# Recognizing a Rieske Domain-Containing Protein with a Nanobody

A surface that mixes hydrocarbon side chains with exposed backbone and polar groups poses a double problem: a binder must cover the greasy parts while compensating the polar ones for the water they lose. This site on a Rieske domain-containing protein from Gammaproteobacteria presented that problem to a nanobody.

Target sequence: MFYPLERLMNLYDGYQRGFTVNGHSLLLVQDNGRCYLLRNTCPHQQAPLTHATMNNGYLRCPAHGMEFNLMTGKSQGGCSQELQFIAIAYEGNQLGVEI

Starting nanobody sequence: EVQLLESGGGEVQPGGSLRLSCAASGFTFSSNAMHWYRQAPGKQREWVSTIYRSGATFYASSVKGRFTISRDNAKNTLYLQMSSLRAEDTAVYYCAKIGISKKRNVATFYWGQGTLVTVKP

Co-folded model of the target and the binder:
């Protein structure tokens, strides 16, 4: 089932917004023309990523400053767990998710 | 390979008009929503207008009533008719589309090189 999250016209580099969809906490971000949908949970210690800092392709967890590469999901080091990417769906003028 | 080539930019006086074109290749043009964006010096790239494959159109509030987006699916070409141009419309204008990467679950914007529009003070 398609759940719309955001209209394409509202997306821009630096976009970062949390969503709750069917009990799942998700984060939609855009960096360098790429949109990623993630579980809104830092892999290191499960902190929410809603207020994470996004800088030059990295997402920095607000709780402990651990940085994760948005293109690979991998940390800069010190954590073997990765960002959890969710499949983005695209219908008409909207990005969303099928859960 | 997705290619987007913008043209039609130039210098105009306030109140003037220009028509921008974007030649598209490397994807099925008629199946894609198409977009115009612009970037003024020192600012982030901002959305201007979208046309869906259905033909439905949407505009940023700053350009609504002055700009008209259109497409010619037979020529794989996107257009932006700009009228009543103002100094704040000075920017590089980009044609864009979105693709979904099947490997990474990422939506990627594809841009052309842009065409400069300068509205003289």
């Amino acid at each position: 089932m398609f759940y719309p999250l955001e209209r394409l016209m509202n997306l821009y580099d630096g976009y970062q917004r949390g969503f709750t969809v069917n009990g799942h906490s998700l984060l939609l971000v855009q960096d360098n023309g790429r949109c990623y949908l993630l579980r809104n949970t830092c892999p290191h210690q499960q902190a929410p990523l809603t207020h994470a800092t996004m800088n030059n392709g990295y997402l920095r967890c607000p709780a402990h400053g651990m940085e994760f590469n948005l293109m690979t999901g991998k940390s800069q080091g010190g954590c073997s767990q990765e960002l959890q990417f969710i499949a983005i769906a695209y219908e008409g003028n909207q990005l969303g998710v099928e859960i | 390979e997705v290619q987007l080539l913008e043209s039609g930019g130039g210098e105009v006086q306030p109140g003037g008009s220009l028509r921008l074109s974007c030649a598209a290749s490397g994807f099925t043009f008629s199946s894609n929503a198409m977009h115009w964006y612009r970037q003024a010096p020192g600012k982030q790239r901002e959305w201007v207008s979208t046309i869906y494959r259905s033909g439905a159109t949407f505009y940023a509030s700053s350009v609504k009533g002055r700009f008209t987006i259109s497409r010619d699916n037979a020529k794989n070409t996107l257009y932006l008719q700009m009228s009543s141009l103002r100094a704040e419309d000075t920017a590089v204008y980009y044609c864009a589309k979105i693709g979904i990467s099947k490997k990474r679950n990422v939506a990627t914007f594809y841009w052309g090189q842009g065409t400069l529009v300068t509205v003289k003070p």

All structures were computed, and the effects on binding are estimates that no experiment has checked. Residues are numbered sequentially along each chain, without an antibody numbering scheme.

In the starting model, the nanobody's third binding loop, CDR3, formed backbone hydrogen bonds from Ala107 and Phe109 to target Cys35 and Gly33, while its Ile98, Ile100 and Val106 added nonpolar contacts. In CDR2, Tyr52 hydrogen-bonded to target Asn93. From the framework, Trp47 lay against target Met9, and Gln44 bonded to the backbone of target Asp13. Each design was compared with the working design, the best so far, which at first was this starting sequence.

## R104E

Reversing a CDR3 charge with R104E was predicted to impair binding. Binder Arg104 had no lasting partner on the target, and the glutamate variant could not be placed with confidence, so direct contacts did not explain the loss.

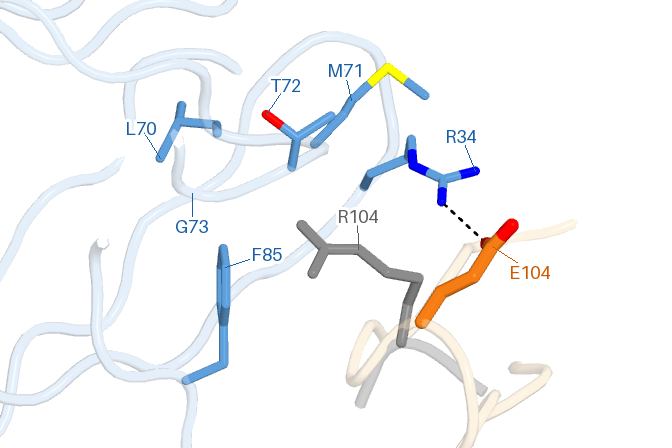
R104E, with the old side chain gray, the new one orange and target residues, including Arg34, Leu70 and Phe85, blue. These views use one predicted model apiece and draw its polar contacts as dashes; some don't hold up in repeat predictions, and the text doesn't count them.

## A107M

The A107M design came out behind in the prediction. Binder Ala107 had fitted its methyl group against target Ile88 and Leu95 while its backbone paired with target Cys35. No reliable pose emerged for methionine, whose length may have been hard to accommodate so close to the target strand.

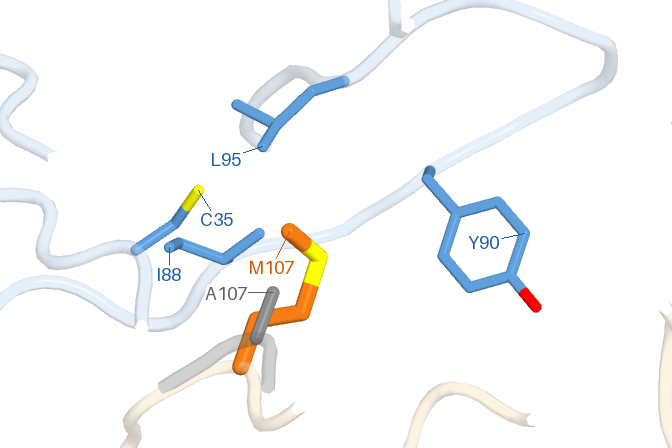
A107M beside target Cys35, Ile88, Tyr90 and Leu95.

## I98M

I98M was expected to hurt binding. The original CDR3 isoleucine rested on Leu8 in a target helix, whereas the variant's placement was uncertain. Both side chains are hydrophobic, so the branching and lower flexibility of isoleucine may have mattered.

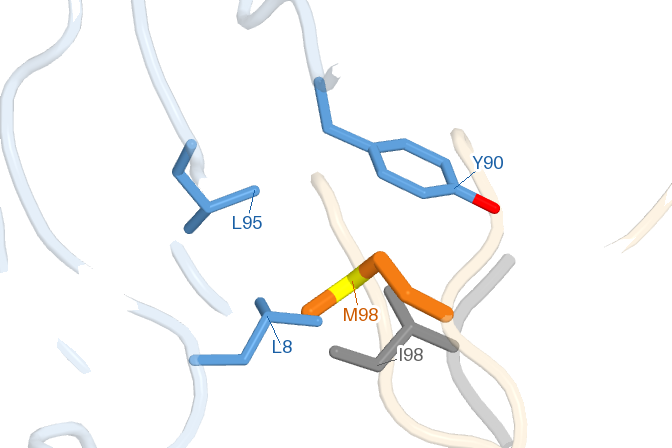
I98M with target Leu8, Tyr90 and Leu95.

## V106R

With V106R, the nanobody was less likely to bind, by the model. Binder Val106 had lain against Arg34 and Tyr36 on a target strand. The variant had no dependable pose, but a long, positive side chain next to target Arg34 plausibly brought both crowding and repulsion.

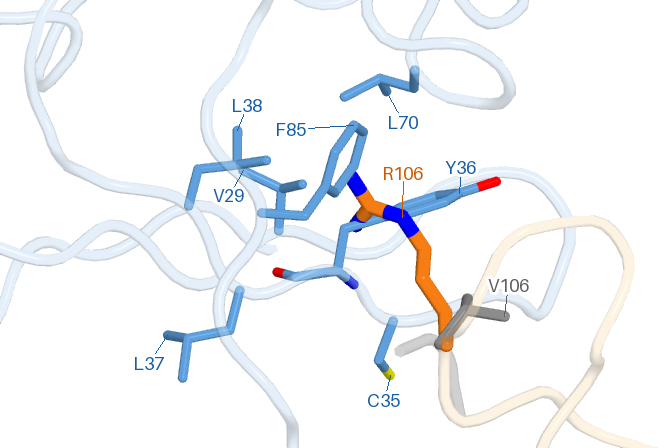
The V106R variant laid onto the earlier design's pose, near target Cys35, Tyr36, Leu37 and Phe85.

## R104V

The prediction put R104V behind the working design. Binder Arg104 had no persistent contact to lose, and the valine variant could not be positioned reliably. Since acidic and nonpolar replacements both fared poorly, arginine may have contributed indirectly, through loop shape or overall charge.

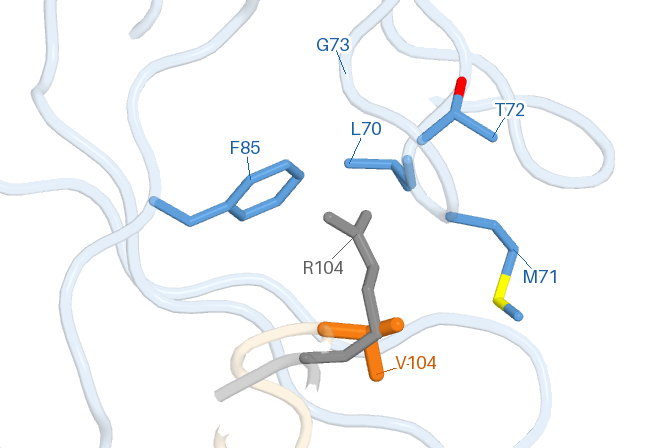
R104V near target Leu70, Met71, Thr72 and Phe85.

## A33I and F109N

Together, A33I and F109N were predicted to impair binding. Ala33 in CDR1 had only grazed target Tyr90, while binder Phe109 covered target Gly33 and bonded to its backbone. Added bulk at the first position or loss of the ring at the second could have been responsible, and the uncertain structure did not distinguish them.

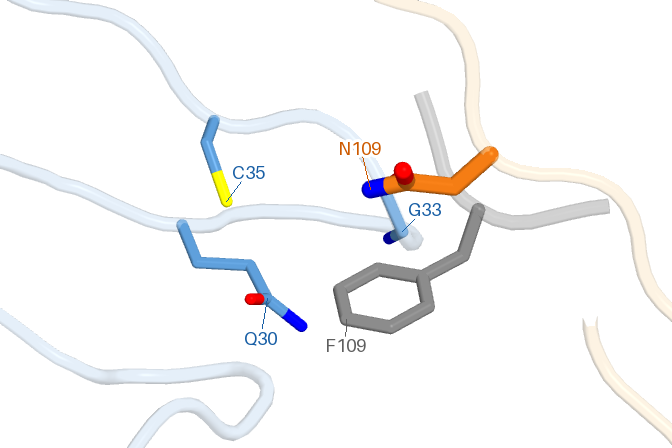
F109N in the variant laid onto the earlier design's pose, with target Gln30, Gly33 and Cys35.

## N105D

N105D left the nanobody less likely to bind in the model. Binder Asn105 had brushed target Cys35 and the loop from Ile86 to Ile88. Aspartate has nearly the same shape, which suggested that negative charge was unwelcome beside this largely nonpolar stretch, although no trustworthy pose confirmed it. The starting sequence remained the working design.

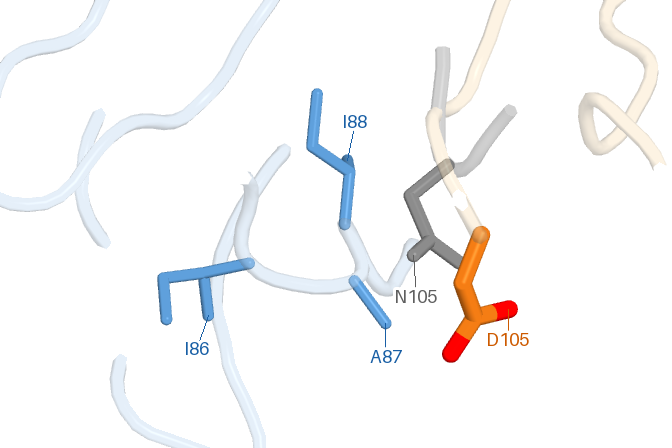
N105D alongside target Ile86, Ala87 and Ile88.

## F58E

The CDR2 edit F58E came out ahead in the prediction. Phenylalanine had made no consistent contact, whereas glutamate formed a hydrogen bond with target Asn93. A carboxylate is a good acceptor for an amide's hydrogens, and that pairing probably accounted for the gain. Glu58 entered the working design.

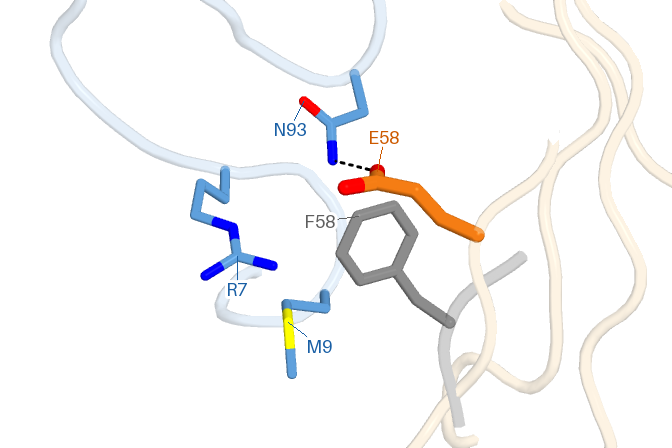
F58E with target Arg7, Met9 and Asn93.

## R104E and F109Y

Combining R104E with F109Y was expected to hurt binding severely. Binder Arg104 still lacked a steady partner, but Phe109 had contacted target Gln30 and Gly33, bonding to the latter's backbone. The variant could not be placed reliably. The tyrosine hydroxyl may have added a penalty, but R104E had already been unfavorable alone, and the tyrosine's share was not isolated.

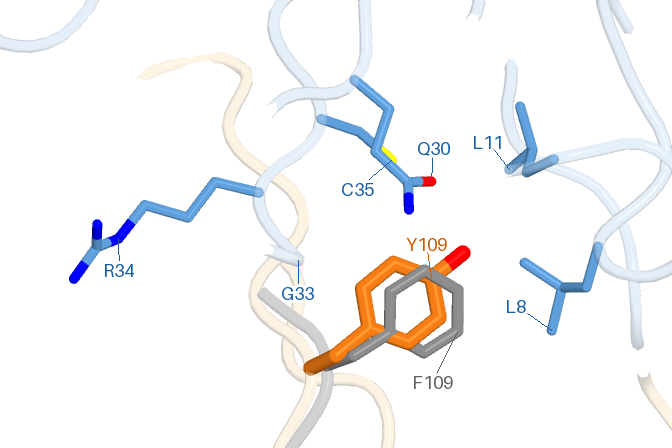
F109Y in the variant laid onto the earlier design's pose, among target Leu8, Leu11, Gln30 and Gly33.

## V106A and A107V

Exchanging neighboring CDR3 residues through V106A and A107V was predicted to impair binding. Binder Ala106 only skimmed target Gly33 and Arg34, giving up valine's contact with target Tyr36. Binder Val107 met target Leu11, Cys35 and Tyr90 in place of Ile88 and Leu95, and its backbone bond moved from target Cys35 to Gly33.

The changes spread. Binder Phe109 shifted from target Gly33 to Leu11, binder Ile100 left target Ile88, and binder His35 lost a hydrogen bond to target Tyr90. The two edits together appeared to have slid the loop along the target strand into a poorer alignment.

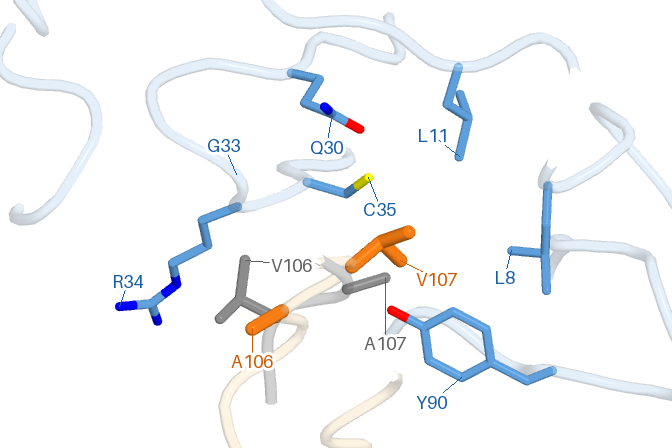
V106A and A107V, with the old binder laid onto the new pose, near target Leu11, Gly33, Arg34, Cys35 and Tyr90.

## N105K

N105K made no appreciable difference to predicted binding. Lysine leaned on target Ala87 just as asparagine had in the working design. The position thus seemed to tolerate length and positive charge better than the earlier negative charge. The working design kept Asn105.

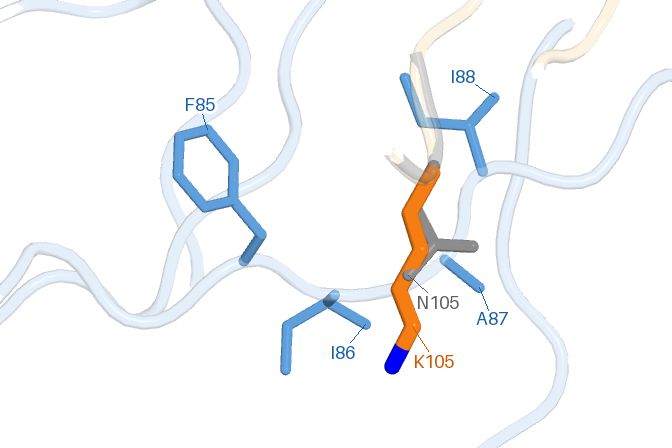
N105K beside target Phe85, Ile86, Ala87 and Ile88.

## I100N

The I100N design fell far behind in the prediction. Binder Ile100 had nestled against target Ile88 and Tyr90, and the variant lacked a credible pose. An amide is costly to remove from water without hydrogen-bond partners, so it was probably a poor match for this aliphatic and aromatic patch.

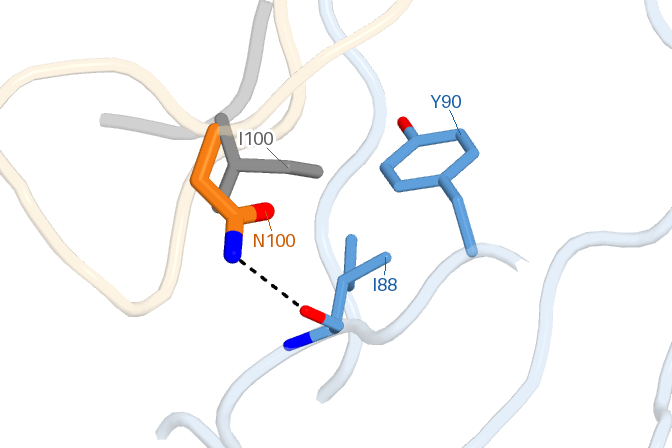
I100N with target Ile88 and Tyr90.

## Y52F

Removing a CDR2 hydroxyl through Y52F was predicted to improve binding. The ring stayed against target Gly92 and Asn93, although its hydrogen bond to Asn93 disappeared. Elsewhere, binder His35 gained contact with target Leu8, and binder Ile100 lost contact with target Ile88. The hydroxyl's bond may not have repaid the cost of shedding water, particularly with binder Glu58 also serving target Asn93. Phe52 was carried forward.

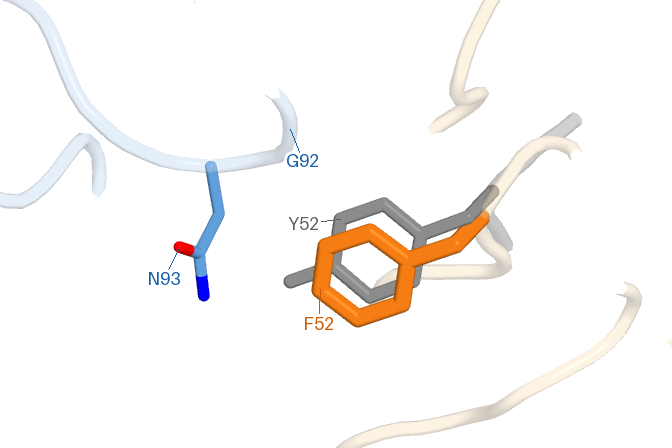
Y52F against target Gly92 and Asn93.

## A33N

A33N made the nanobody more likely to bind, by the model. Where alanine had scarcely reached target Tyr90 and Gly92, asparagine hydrogen-bonded to Tyr90 and to the Gly92 backbone. Binder Thr50 also gained packing and a hydrogen bond with target Asn93, while binder His35 left target Leu8. An amide, able both to donate and to accept, apparently suited these polar groups. Asn33 joined the working design.

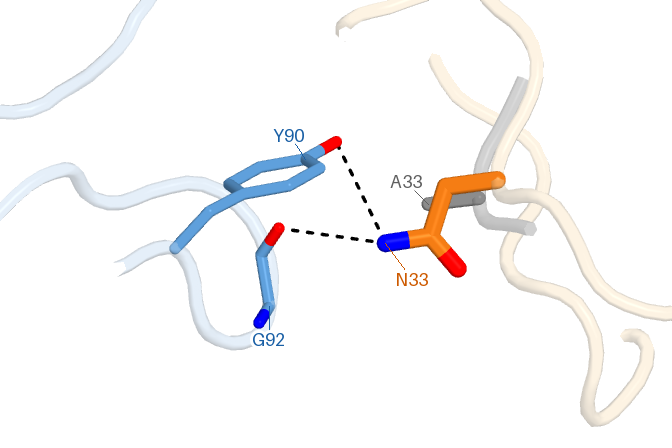
A33N with target Tyr90 and Gly92.

## I100V and N105K

The design pairing I100V with N105K came out ahead in the prediction. Valine preserved isoleucine's contact with target Tyr90, and lysine, like the asparagine before it, lay along target Phe85, Ile86 and Ala87. These unchanged partners left the gain unexplained. The earlier neutrality of N105K pointed toward the smaller valine, though that comparison had used a different background. Both edits were kept.

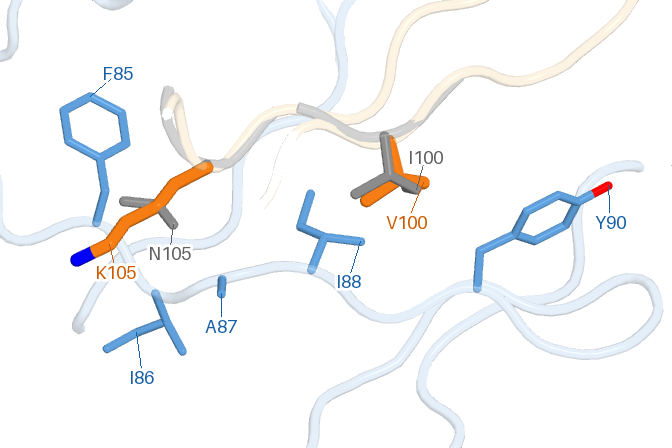
I100V and N105K along target Phe85, Ile86, Ala87, Ile88 and Tyr90.

## F52E and S54N

Two CDR2 edits, F52E and S54N, were together expected to hurt binding. Glutamate retained contact with target Gly92 but not Asn93, and binder position 54 had no stable partner before or after. Hydrogen bonds from binder Asn33 to target Tyr90 and from binder Thr50 to target Asn93 vanished, although binder His35 and Phe109 both gained contact with target Leu8. Replacing the ring with a charge may have unsettled the neighboring bonds, but a role for S54N could not be excluded.

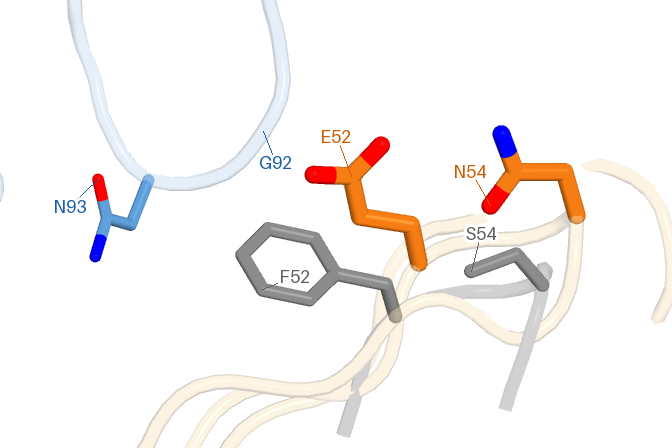
F52E and S54N near target Gly92 and Asn93.

## V100I and V106I

Enlarging two CDR3 valines with V100I and V106I was predicted to impair binding. Binder residue 100 still met target Tyr90, and residue 106 still met target Arg34 and Tyr36, but binder Phe109 no longer rested on target Gly33. The extra bulk may have nudged the loop, though neither edit could be singled out. The working design kept both valines.

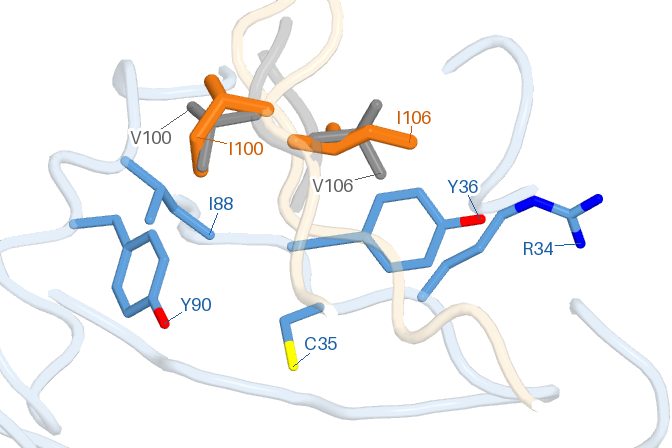
V100I and V106I with target Arg34, Tyr36, Ile88 and Tyr90.

## The Design with A33N, Y52F, F58E, I100V and N105K

The best design carried A33N, Y52F, F58E, I100V and N105K. It came out far ahead of the start in the prediction, and its interface was modeled with confidence.

Final nanobody sequence: EVQLLESGGGEVQPGGSLRLSCAASGFTFSSNNMHWYRQAPGKQREWVSTIFRSGATEYASSVKGRFTISRDNAKNTLYLQMSSLRAEDTAVYYCAKIGVSKKRKVATFYWGQGTLVTVKP

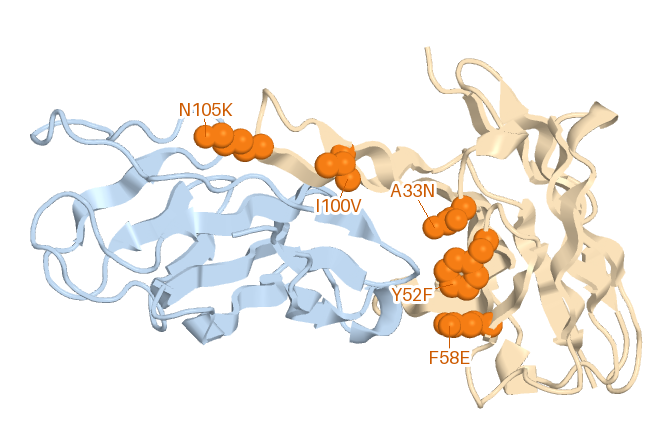
The whole final complex, with the target pale blue, the binder pale orange and side chains that differ from the start as orange spheres.

## What the Target Asked of a Binder

The predictions favored a CDR3 that paired its backbone with target Gly33 and Cys35 and surrounded those bonds with closely sized nonpolar groups. On the binder, that meant alanine at 107 against target Ile88 and Leu95, valine at 106 against target Arg34 and Tyr36, and phenylalanine at 109 over target Leu11, Gln30 and Gly33. Branched hydrocarbons, Ile98 and Val100 of the binder, covered the patch formed by target Leu8 and Tyr90. Binder Lys105 was accommodated along target Phe85 to Ala87, and framework Trp47 covered target Met9.

Around target Tyr90, Gly92 and Asn93, the models favored hydrogen-bonding side chains beside a plain aromatic ring at binder position 52. Binder Asn33 and His35 bonded to target Tyr90, Asn33 also reached the target Gly92 backbone, and binder Thr50 and Glu58 shared target Asn93.

The predictions argued against giving the binder a polar amide at 100, an acid at 105, methionine at 98 or 107, or arginine at 106. They also disfavored replacing its Arg104, despite that residue's lack of a steady contact. Less certainly, because those edits came in pairs, they discouraged replacing binder Phe109, resizing Val106 or putting a negative charge at 52.